# Design review: a nanobody against an Actinophytocola Asp23/Gls24 family protein

The target was an Asp23/Gls24 family protein from Actinophytocola.

Target sequence: MTAATDLVHDLLAALAGVPGLRPATPVATGRAPWGWNRDAMAIDLNPAVSRGADAGHTVVVRVVATQLPLPPLVRRAEQALSAVLATSELPVTRLRLEVTDLDGAAFA

Starting nanobody, numbered sequentially rather than by an antibody scheme: EVQLVESGGGVVQPGGSLRLSCAASGFTFSRTLMYWYRQAAGIERELIASINSGGRANYVDSVKGRFTISRDNSENTMYLQMNSLRAEDTGLYYCASLDSEIDLNGGSVRDYWGQGTLVTVSS

Predicted structure:
Amino acid sequence: MTAATDLVHDLLAALAGVPGLRPATPVATGRAPWGWNRDAMAIDLNPAVSRGADAGHTVVVRVVATQLPLPPLVRRAEQALSAVLATSELPVTRLRLEVTDLDGAAFA
Amino acid sequence: EVQLVESGGGVVQPGGSLRLSCAASGFTFSRTLMYWYRQAAGIERELIASINSGGRANYVDSVKGRFTISRDNSENTMYLQMNSLRAEDTGLYYCASLDSEIDLNGGSVRDYWGQGTLVTVSS
């Protein structure tokens, strides 16, 4: 298990604790292996955006919202994800949370 | 620097039409889920429509069939066509991008809203 793999699992677990959001999982195109965790595709661990001694990863988490209102939901997700990042062995300097779509259930 | 600027609001009689525009800059508009919100006096802002990067729209029931959200990614502009306007549509209309970015060293949080454009529906 790598520090990156552990971080992705911890981020997904934290996201699962936020009702009203789900990982924005791409539609599978063919050859996905058995047991592939498609939810991990919602998370990117990008190498440092800036160069220098304090460079760290940018973590991008992509979600679909299934509930309204959005602003408090987004804030809850930011808090939960930031708590995971605060204890990560992988150096992370930025968290980007992207709501890529609203599910029709948010409008029910 | 992210900027969202709404325009096109005004005074209109019931049954009338208005077209709102949202000019966006400072981010990758073409990849961003965009929203229209409105706020009537004394009420919190409410989502009325959203449009994803591929152009798929969602609407709340109260505007469905009357309002059409659209986007022009080459002009970094989102639109709201409002038809069959009613008195309860009166309010301040905002465009928004609710993606956020946090600098974990500095603790910054960003939500992006325009200043709003006023729509008044009255006889």

All structures and binding effects here were computed, and would need to be confirmed by experiment.

## Design 1: L33→M, D99→E and I102→F

With L33→M in CDR1 and D99→E and I102→F in CDR3, the predicted interaction was essentially undisturbed, and the starting nanobody remained the current lead. M33 lost leucine's contact with target V99, and E99 gave up aspartate's hydrogen bond to that residue's backbone. F102 met target E78 and L95 as isoleucine had. Elsewhere, binder S100 gained a hydrogen bond to target L97, while binder L104 lost its hold on target T93 and R94. Gains and losses may have cancelled.

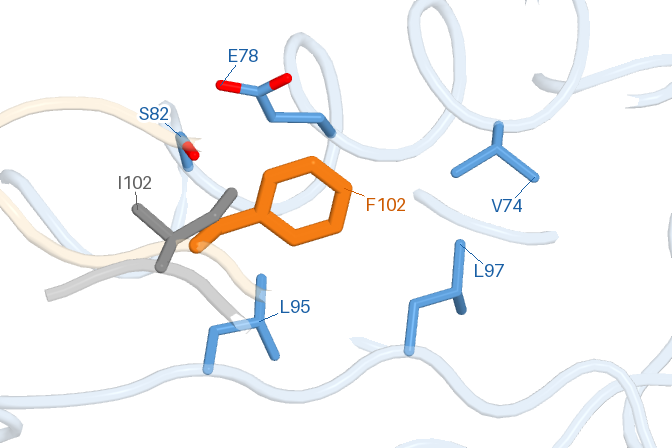
I102→F beside target V74, E78, S82, L95 and L97, with the old side chain gray, the new one orange and target residues blue. The close-ups each come from a single predicted structure, whose polar contacts are dashed; only those that persist from model to model count as bonds in the text.

## Design 2: L33→K

Swapped into the current lead, L33→K severely impaired predicted binding and was dropped. Leucine had rested against target V99, T100, D101 and L102, whereas the lysine variant could not be placed reliably on the target. Burying a charge in this partly nonpolar patch probably cost more than any attraction to target D101 could repay.

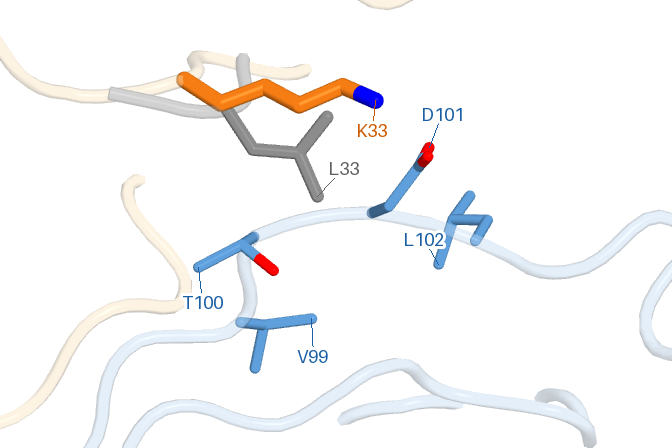
L33→K with target V99, T100, D101 and L102.

## Design 3: N52→R

With N52→R in CDR2, the modelled association deteriorated sharply, and asparagine was kept. N52 had lain against target D101 and hydrogen-bonded to it. Arginine could in principle pair with that aspartate, but no dependable binding geometry emerged, suggesting that the long side chain did not fit.

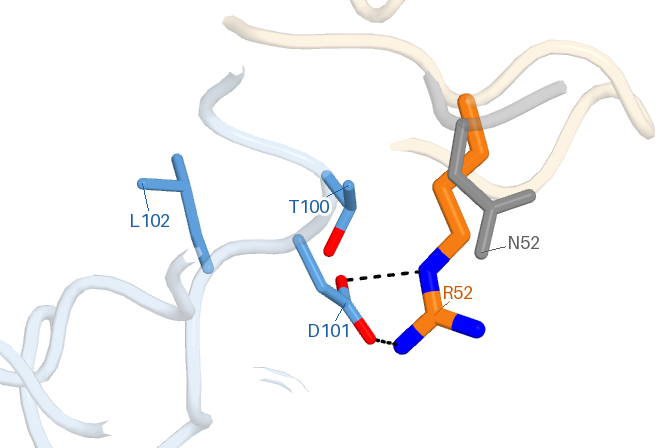
N52→R near target T100, D101 and L102.

## Design 4: D111→N

Under D111→N in CDR3, predicted affinity went up, and this design became the current lead. Aspartate had made no lasting contact with the target, and asparagine only grazed target E78. The likeliest benefit was the removal of a negative charge near that glutamate, with little change in side-chain size.

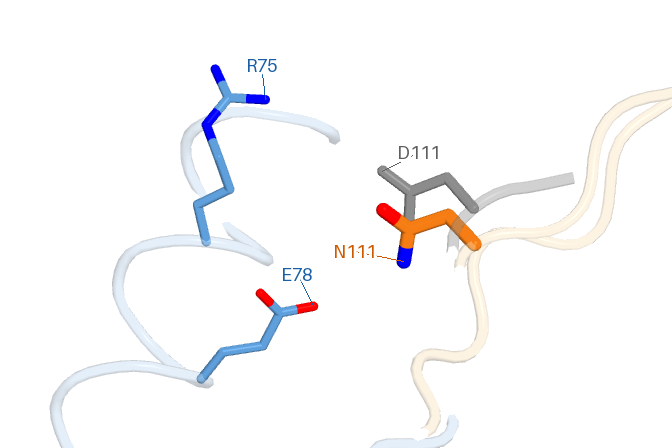
D111→N with target R75 and E78.

## Design 5: L33→D

Applied to the current lead, L33→D was predicted to be highly detrimental to binding and was discarded. Leucine's packing along target V99 to L102 gave way to a complex too uncertain to interpret. Repulsion from target D101 may have contributed, but since lysine had also fared badly, a need for nonpolar character at binder position 33 was the simpler explanation.

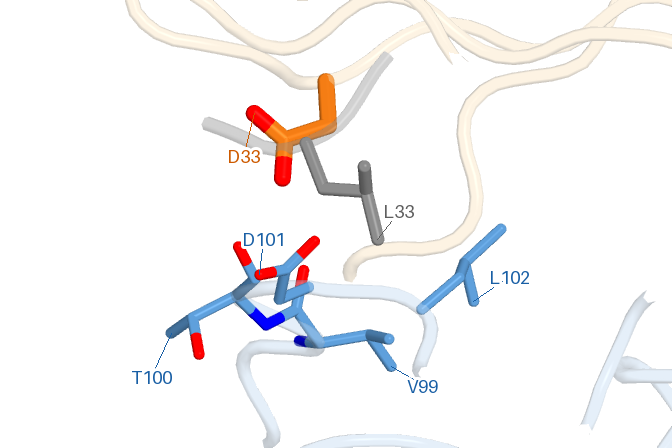
L33→D beside target V99, T100, D101 and L102.

## Design 6: Y35→L, N105→R and G106→S

Due to Y35→L in CDR1 together with N105→R and G106→S in CDR3, the predicted interaction was reinforced, and all three entered the current lead. Where N105 had only brushed target T93, arginine packed against it, formed a salt bridge with target D54 and hydrogen-bonded to the backbone of target A53. The smaller L35 kept target L70 but lost target L102, and binder position 106 made no stable contact before or after. Arginine's new contacts offered a plausible explanation, but this design could not separate the mutations.

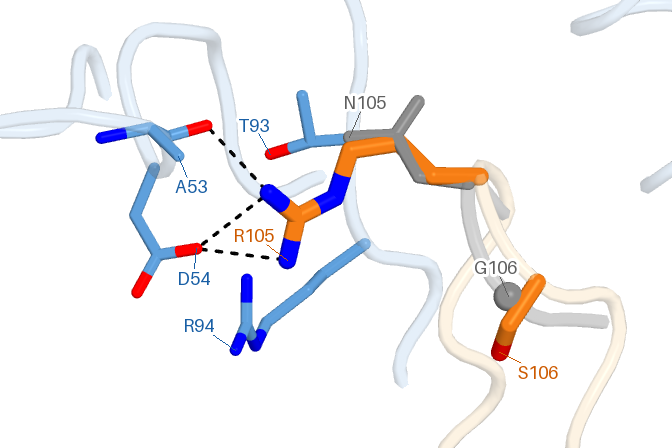
N105→R and G106→S with target A53, D54, T93 and R94.

## Design 7: V109→S

Introduced into the current lead, V109→S in CDR3 did not appreciably alter predicted binding and was not adopted. Valine's glancing contact with target E78 became a hydrogen bond from the serine hydroxyl. Such a bond may bring little net gain when both partners must give up water to form it.

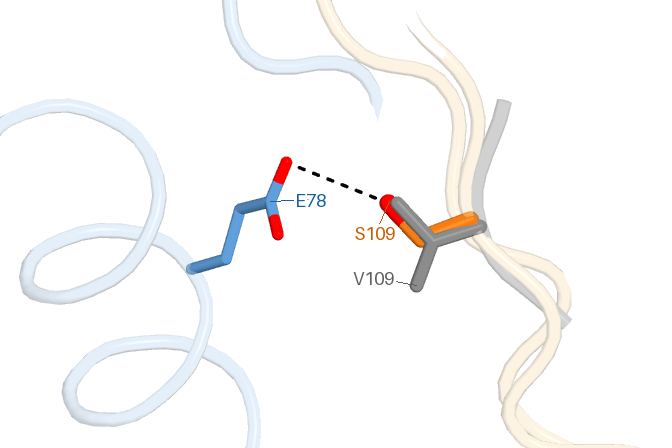
V109→S next to target E78.

## Design 8: D99→Q

With D99→Q, the computed association weakened, so aspartate stayed. In the current lead, D99 formed a salt bridge with target R96 and a hydrogen bond to the backbone of target V99, despite lying against the like-charged target E98. Glutamine made only a hydrogen bond to target R96. The lost interactions apparently outweighed both the relief from repulsion and a new backbone bond between binder L98 and target V99.

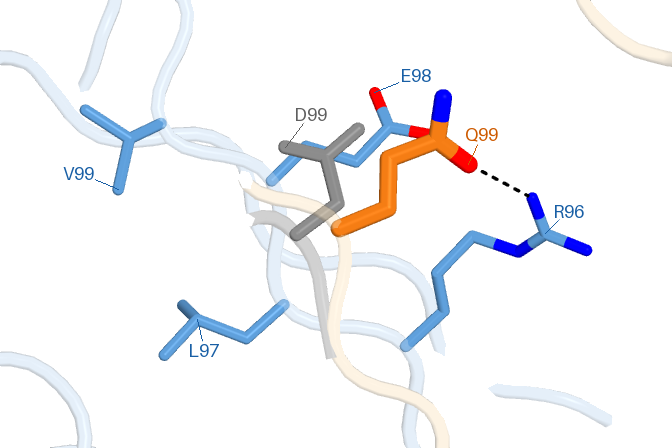
D99→Q with target R96, L97, E98 and V99.

## Design 9: D99→G

Under D99→G, predicted affinity went down, and the mutation was set aside. Glycine lost the salt bridge and side-chain hydrogen bond, and merely skimmed target L97 and V99. Added contacts from binder L33 and L98 did not compensate. This again suggested that the carboxylate was useful, although glycine may also have loosened the loop.

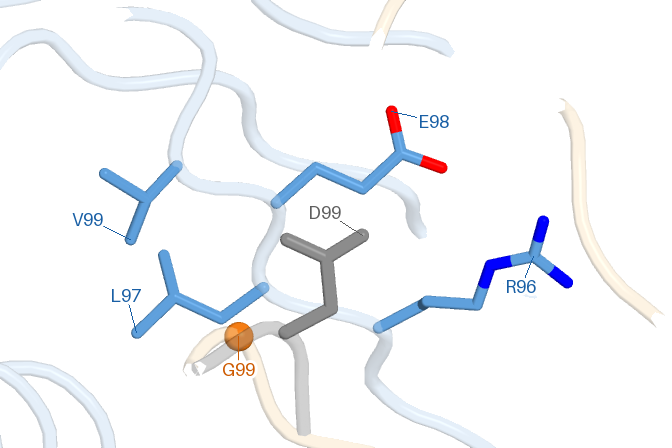
D99→G alongside target R96, L97, E98 and V99.

## Design 10: L35→Y, I102→F and R105→N

Applied together, L35→Y, I102→F and R105→N were predicted to be strongly detrimental to binding, and none was kept. Y35 regained target L102, and F102 preserved the contacts with target E78 and L95, but N105 lost the bonds to target A53 and D54. Binder L47 also came away from target L68, and binder S100 lost its hydrogen bond to target E78. The damage was spread across the interface and could not be assigned to one mutation.

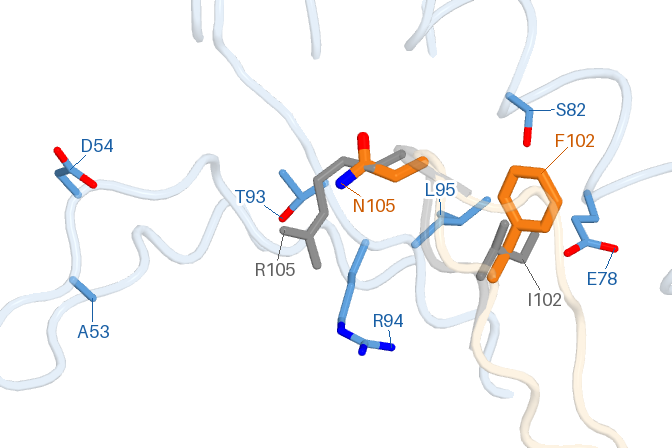
I102→F and R105→N with target A53, D54, E78, T93 and L95.

## Design 11: N52→D, L98→F and L104→F

After N52→D in CDR2 and L98→F and L104→F in CDR3, the modelled interaction was about as strong as before, and the current lead stood. Both rings extended the packing, F98 to target P71 and F104 to target L95. However, D52 replaced a hydrogen bond to target D101 with a like-charge encounter, and binder R56 lost its salt bridge to the same residue. Better packing may have offset poorer electrostatics.

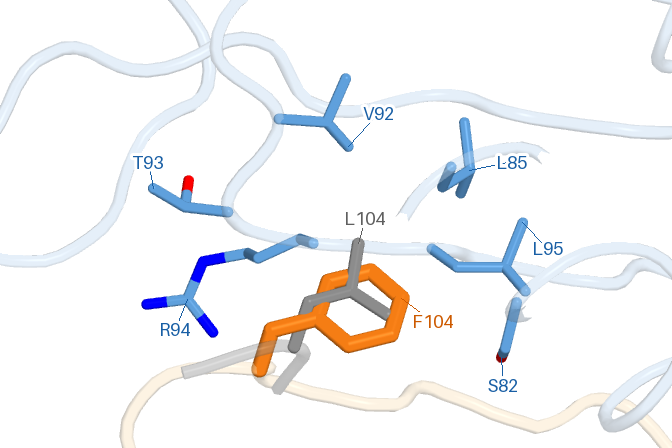
L104→F among target S82, L85, V92, T93, R94 and L95.

## Design 12: L33→V, A57→T and V109→G

Swapped into the current lead, L33→V, A57→T and V109→G impaired predicted binding and were dropped. V33 retained the packing on target V99, T100 and D101 and added a backbone bond to the first of them. Binder position 57, in CDR2, had no persistent contact either way, and G109 lost only a faint touch on target E78. These contacts did not explain the decline.

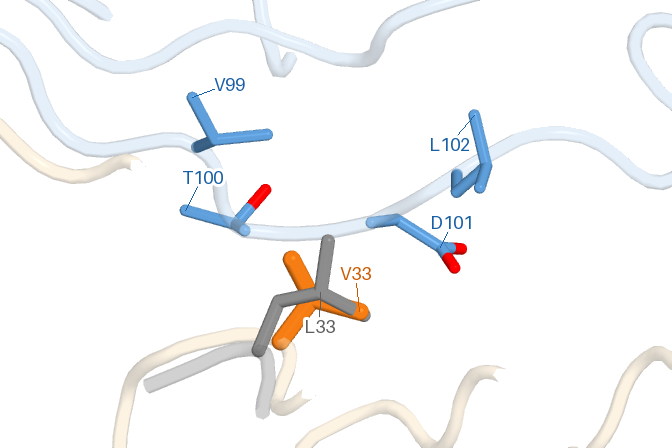
L33→V with target V99, T100, D101 and L102.

## Design 13: S50→N

With S50→N in CDR2, the predicted association seemed to hold, and serine was retained. Serine had only just reached target L102 and F107, while asparagine sat more firmly against target L102. The site appeared to accept a somewhat larger polar residue without rewarding it.

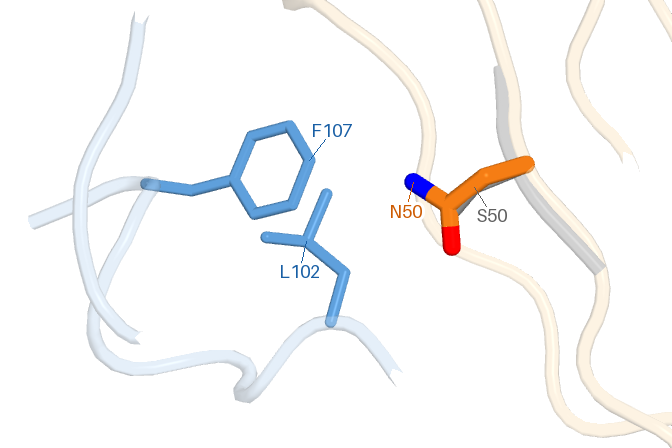
S50→N beside target L102 and F107.

## Design 14: L104→N

Under L104→N, computed affinity held steady, leaving the current lead unchanged. Leucine had packed among target S82, L85, V92, T93 and R94. Asparagine kept the packing on target L85 and T93 and added a hydrogen bond to the backbone of target V92. The main-chain bond to target T93 survived, which may help explain why a polar replacement was tolerated.

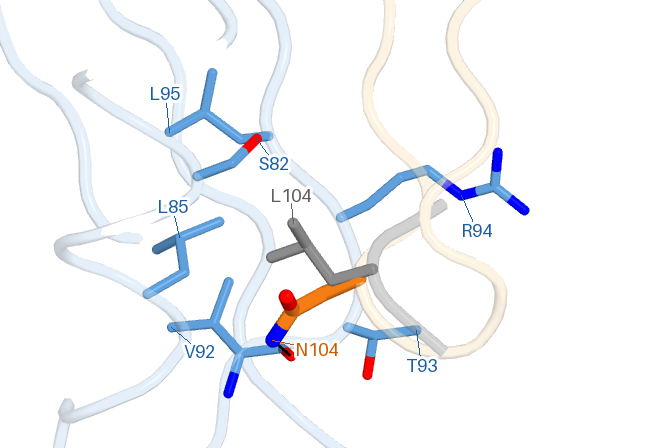
L104→N among target S82, L85, V92, T93, R94 and L95.

## Design 15: R56→Y, L104→E and N111→K

Applied as a set, R56→Y in CDR2 and L104→E and N111→K in CDR3 were predicted to be neutral for binding and were not carried forward. Y56 lost arginine's bonds to target D101 and L102, and K111 lost the hydrogen bond that N111 made to target E78 in the current lead. E104 kept leucine's contacts, reached target L95 and hydrogen-bonded to target S82, possibly balancing those losses.

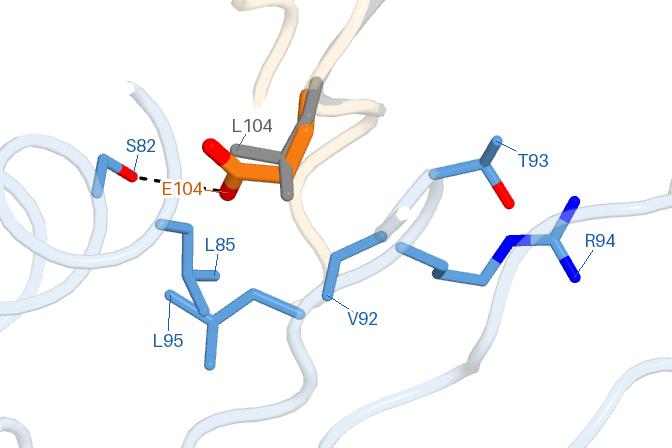
L104→E with target S82, L85, V92, T93, R94 and L95.

## Design 16: D99→E

Due to D99→E, this time alone, the predicted interaction was undermined, and aspartate was again kept. Glutamate preserved the salt bridge with target R96 and stayed close to target E98, but lost the hydrogen bond to the backbone of target V99. Charge alone therefore seemed insufficient, with aspartate's shorter reach better suited to the site. The accompanying mutations or different background may have masked this cost in design 1.

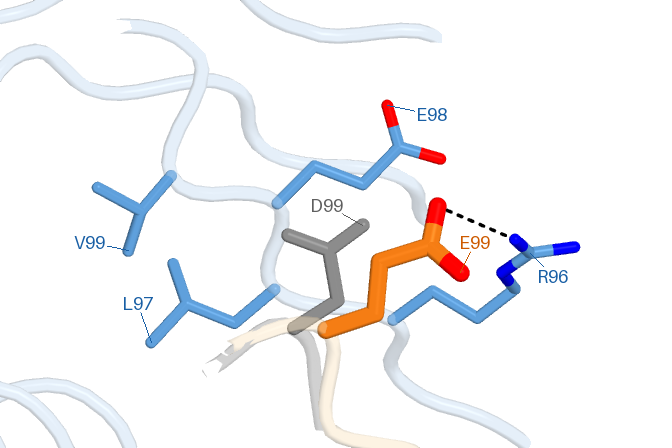
D99→E beside target R96, L97, E98 and V99.

## Design 17: L98→G, I102→L and V109→S

Swapped into CDR3, L98→G, I102→L and V109→S boosted predicted binding, and this design became the current lead. G98 traded packing on target L70 for a backbone bond to target V99. Binder L102 kept isoleucine's contacts with target E78 and L95, and S109 hydrogen-bonded to target E78. Binder L33, S50 and E101 gained packing, while binder D99 and R105 lost their hydrogen bonds to the target backbone.

The loop may have settled differently against the target strand. Since V109→S alone had been neutral, the gain probably required at least one of the other mutations.

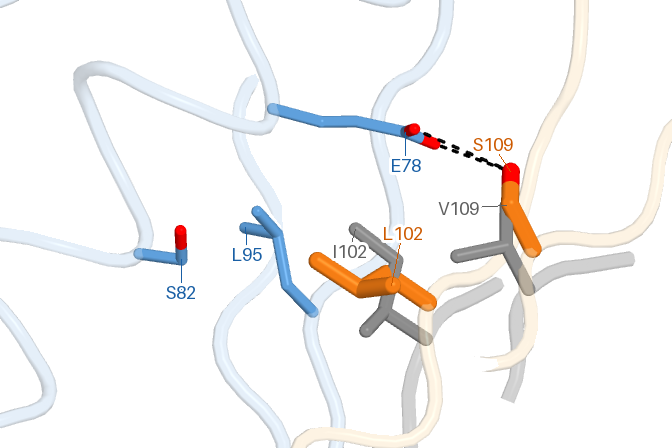
I102→L and V109→S with target E78, S82 and L95.

## Design 18: R105→N

With R105→N, the modelled association appeared to hold, and the current lead kept its arginine. Asparagine lost the salt bridge to target D54 and made only light contact with target T93. That bridge thus seemed dispensable in this background, which cautioned against crediting position 105 alone for the outcomes of designs 6 and 10.

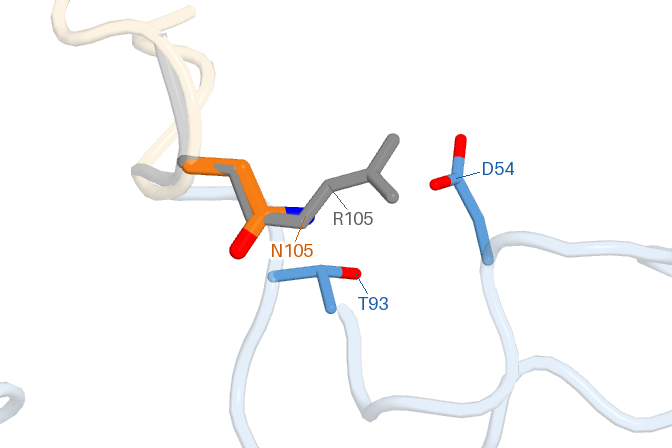
R105→N near target D54 and T93.

## The resulting nanobody and what the predictions favored

Design 17 was the best overall, with far better predicted binding than the start and a confidently modelled interface. It carried Y35→L, L98→G, I102→L, N105→R, G106→S, V109→S and D111→N.

Final sequence: EVQLVESGGGVVQPGGSLRLSCAASGFTFSRTLMLWYRQAAGIERELIASINSGGRANYVDSVKGRFTISRDNSENTMYLQMNSLRAEDTGLYYCASGDSELDLRSGSSRNYWGQGTLVTVSS

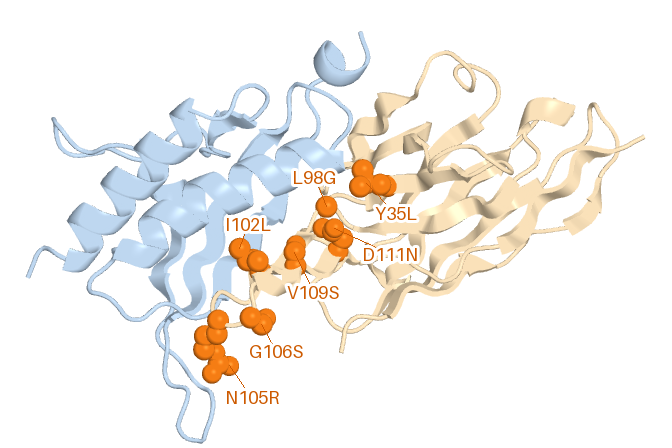
The final complex, with the target pale blue, the binder pale orange and side chains that differ from the start as orange spheres.

The predictions favored a CDR3 running along the target's strand, with binder G98, S100, L102 and L104 making backbone hydrogen bonds to target V99, L97, L95 and T93, respectively. Acidic binder residues D99 and E101 met target R96, and E101 also paired with target R94. Aspartate was preferred at position 99 over glutamate, glutamine and glycine. Around target E78, the best design placed neutral polar residues (S100, S109 and N111) beside a nonpolar one at 102. D111→N was the only single mutation that improved predicted binding.

Outside CDR3, the predictions favored leucine at binder position 33 and a compact hydrogen-bonding residue at 52, facing target D101 alongside binder R56. Binder L47, N58 and V60 covered target F107 but were never varied. Binder positions 50, 104 and 105 appeared more forgiving. The main things to avoid were a charge of either sign at 33, arginine at 52, replacing the aspartate at 99 and restoring the one at 111.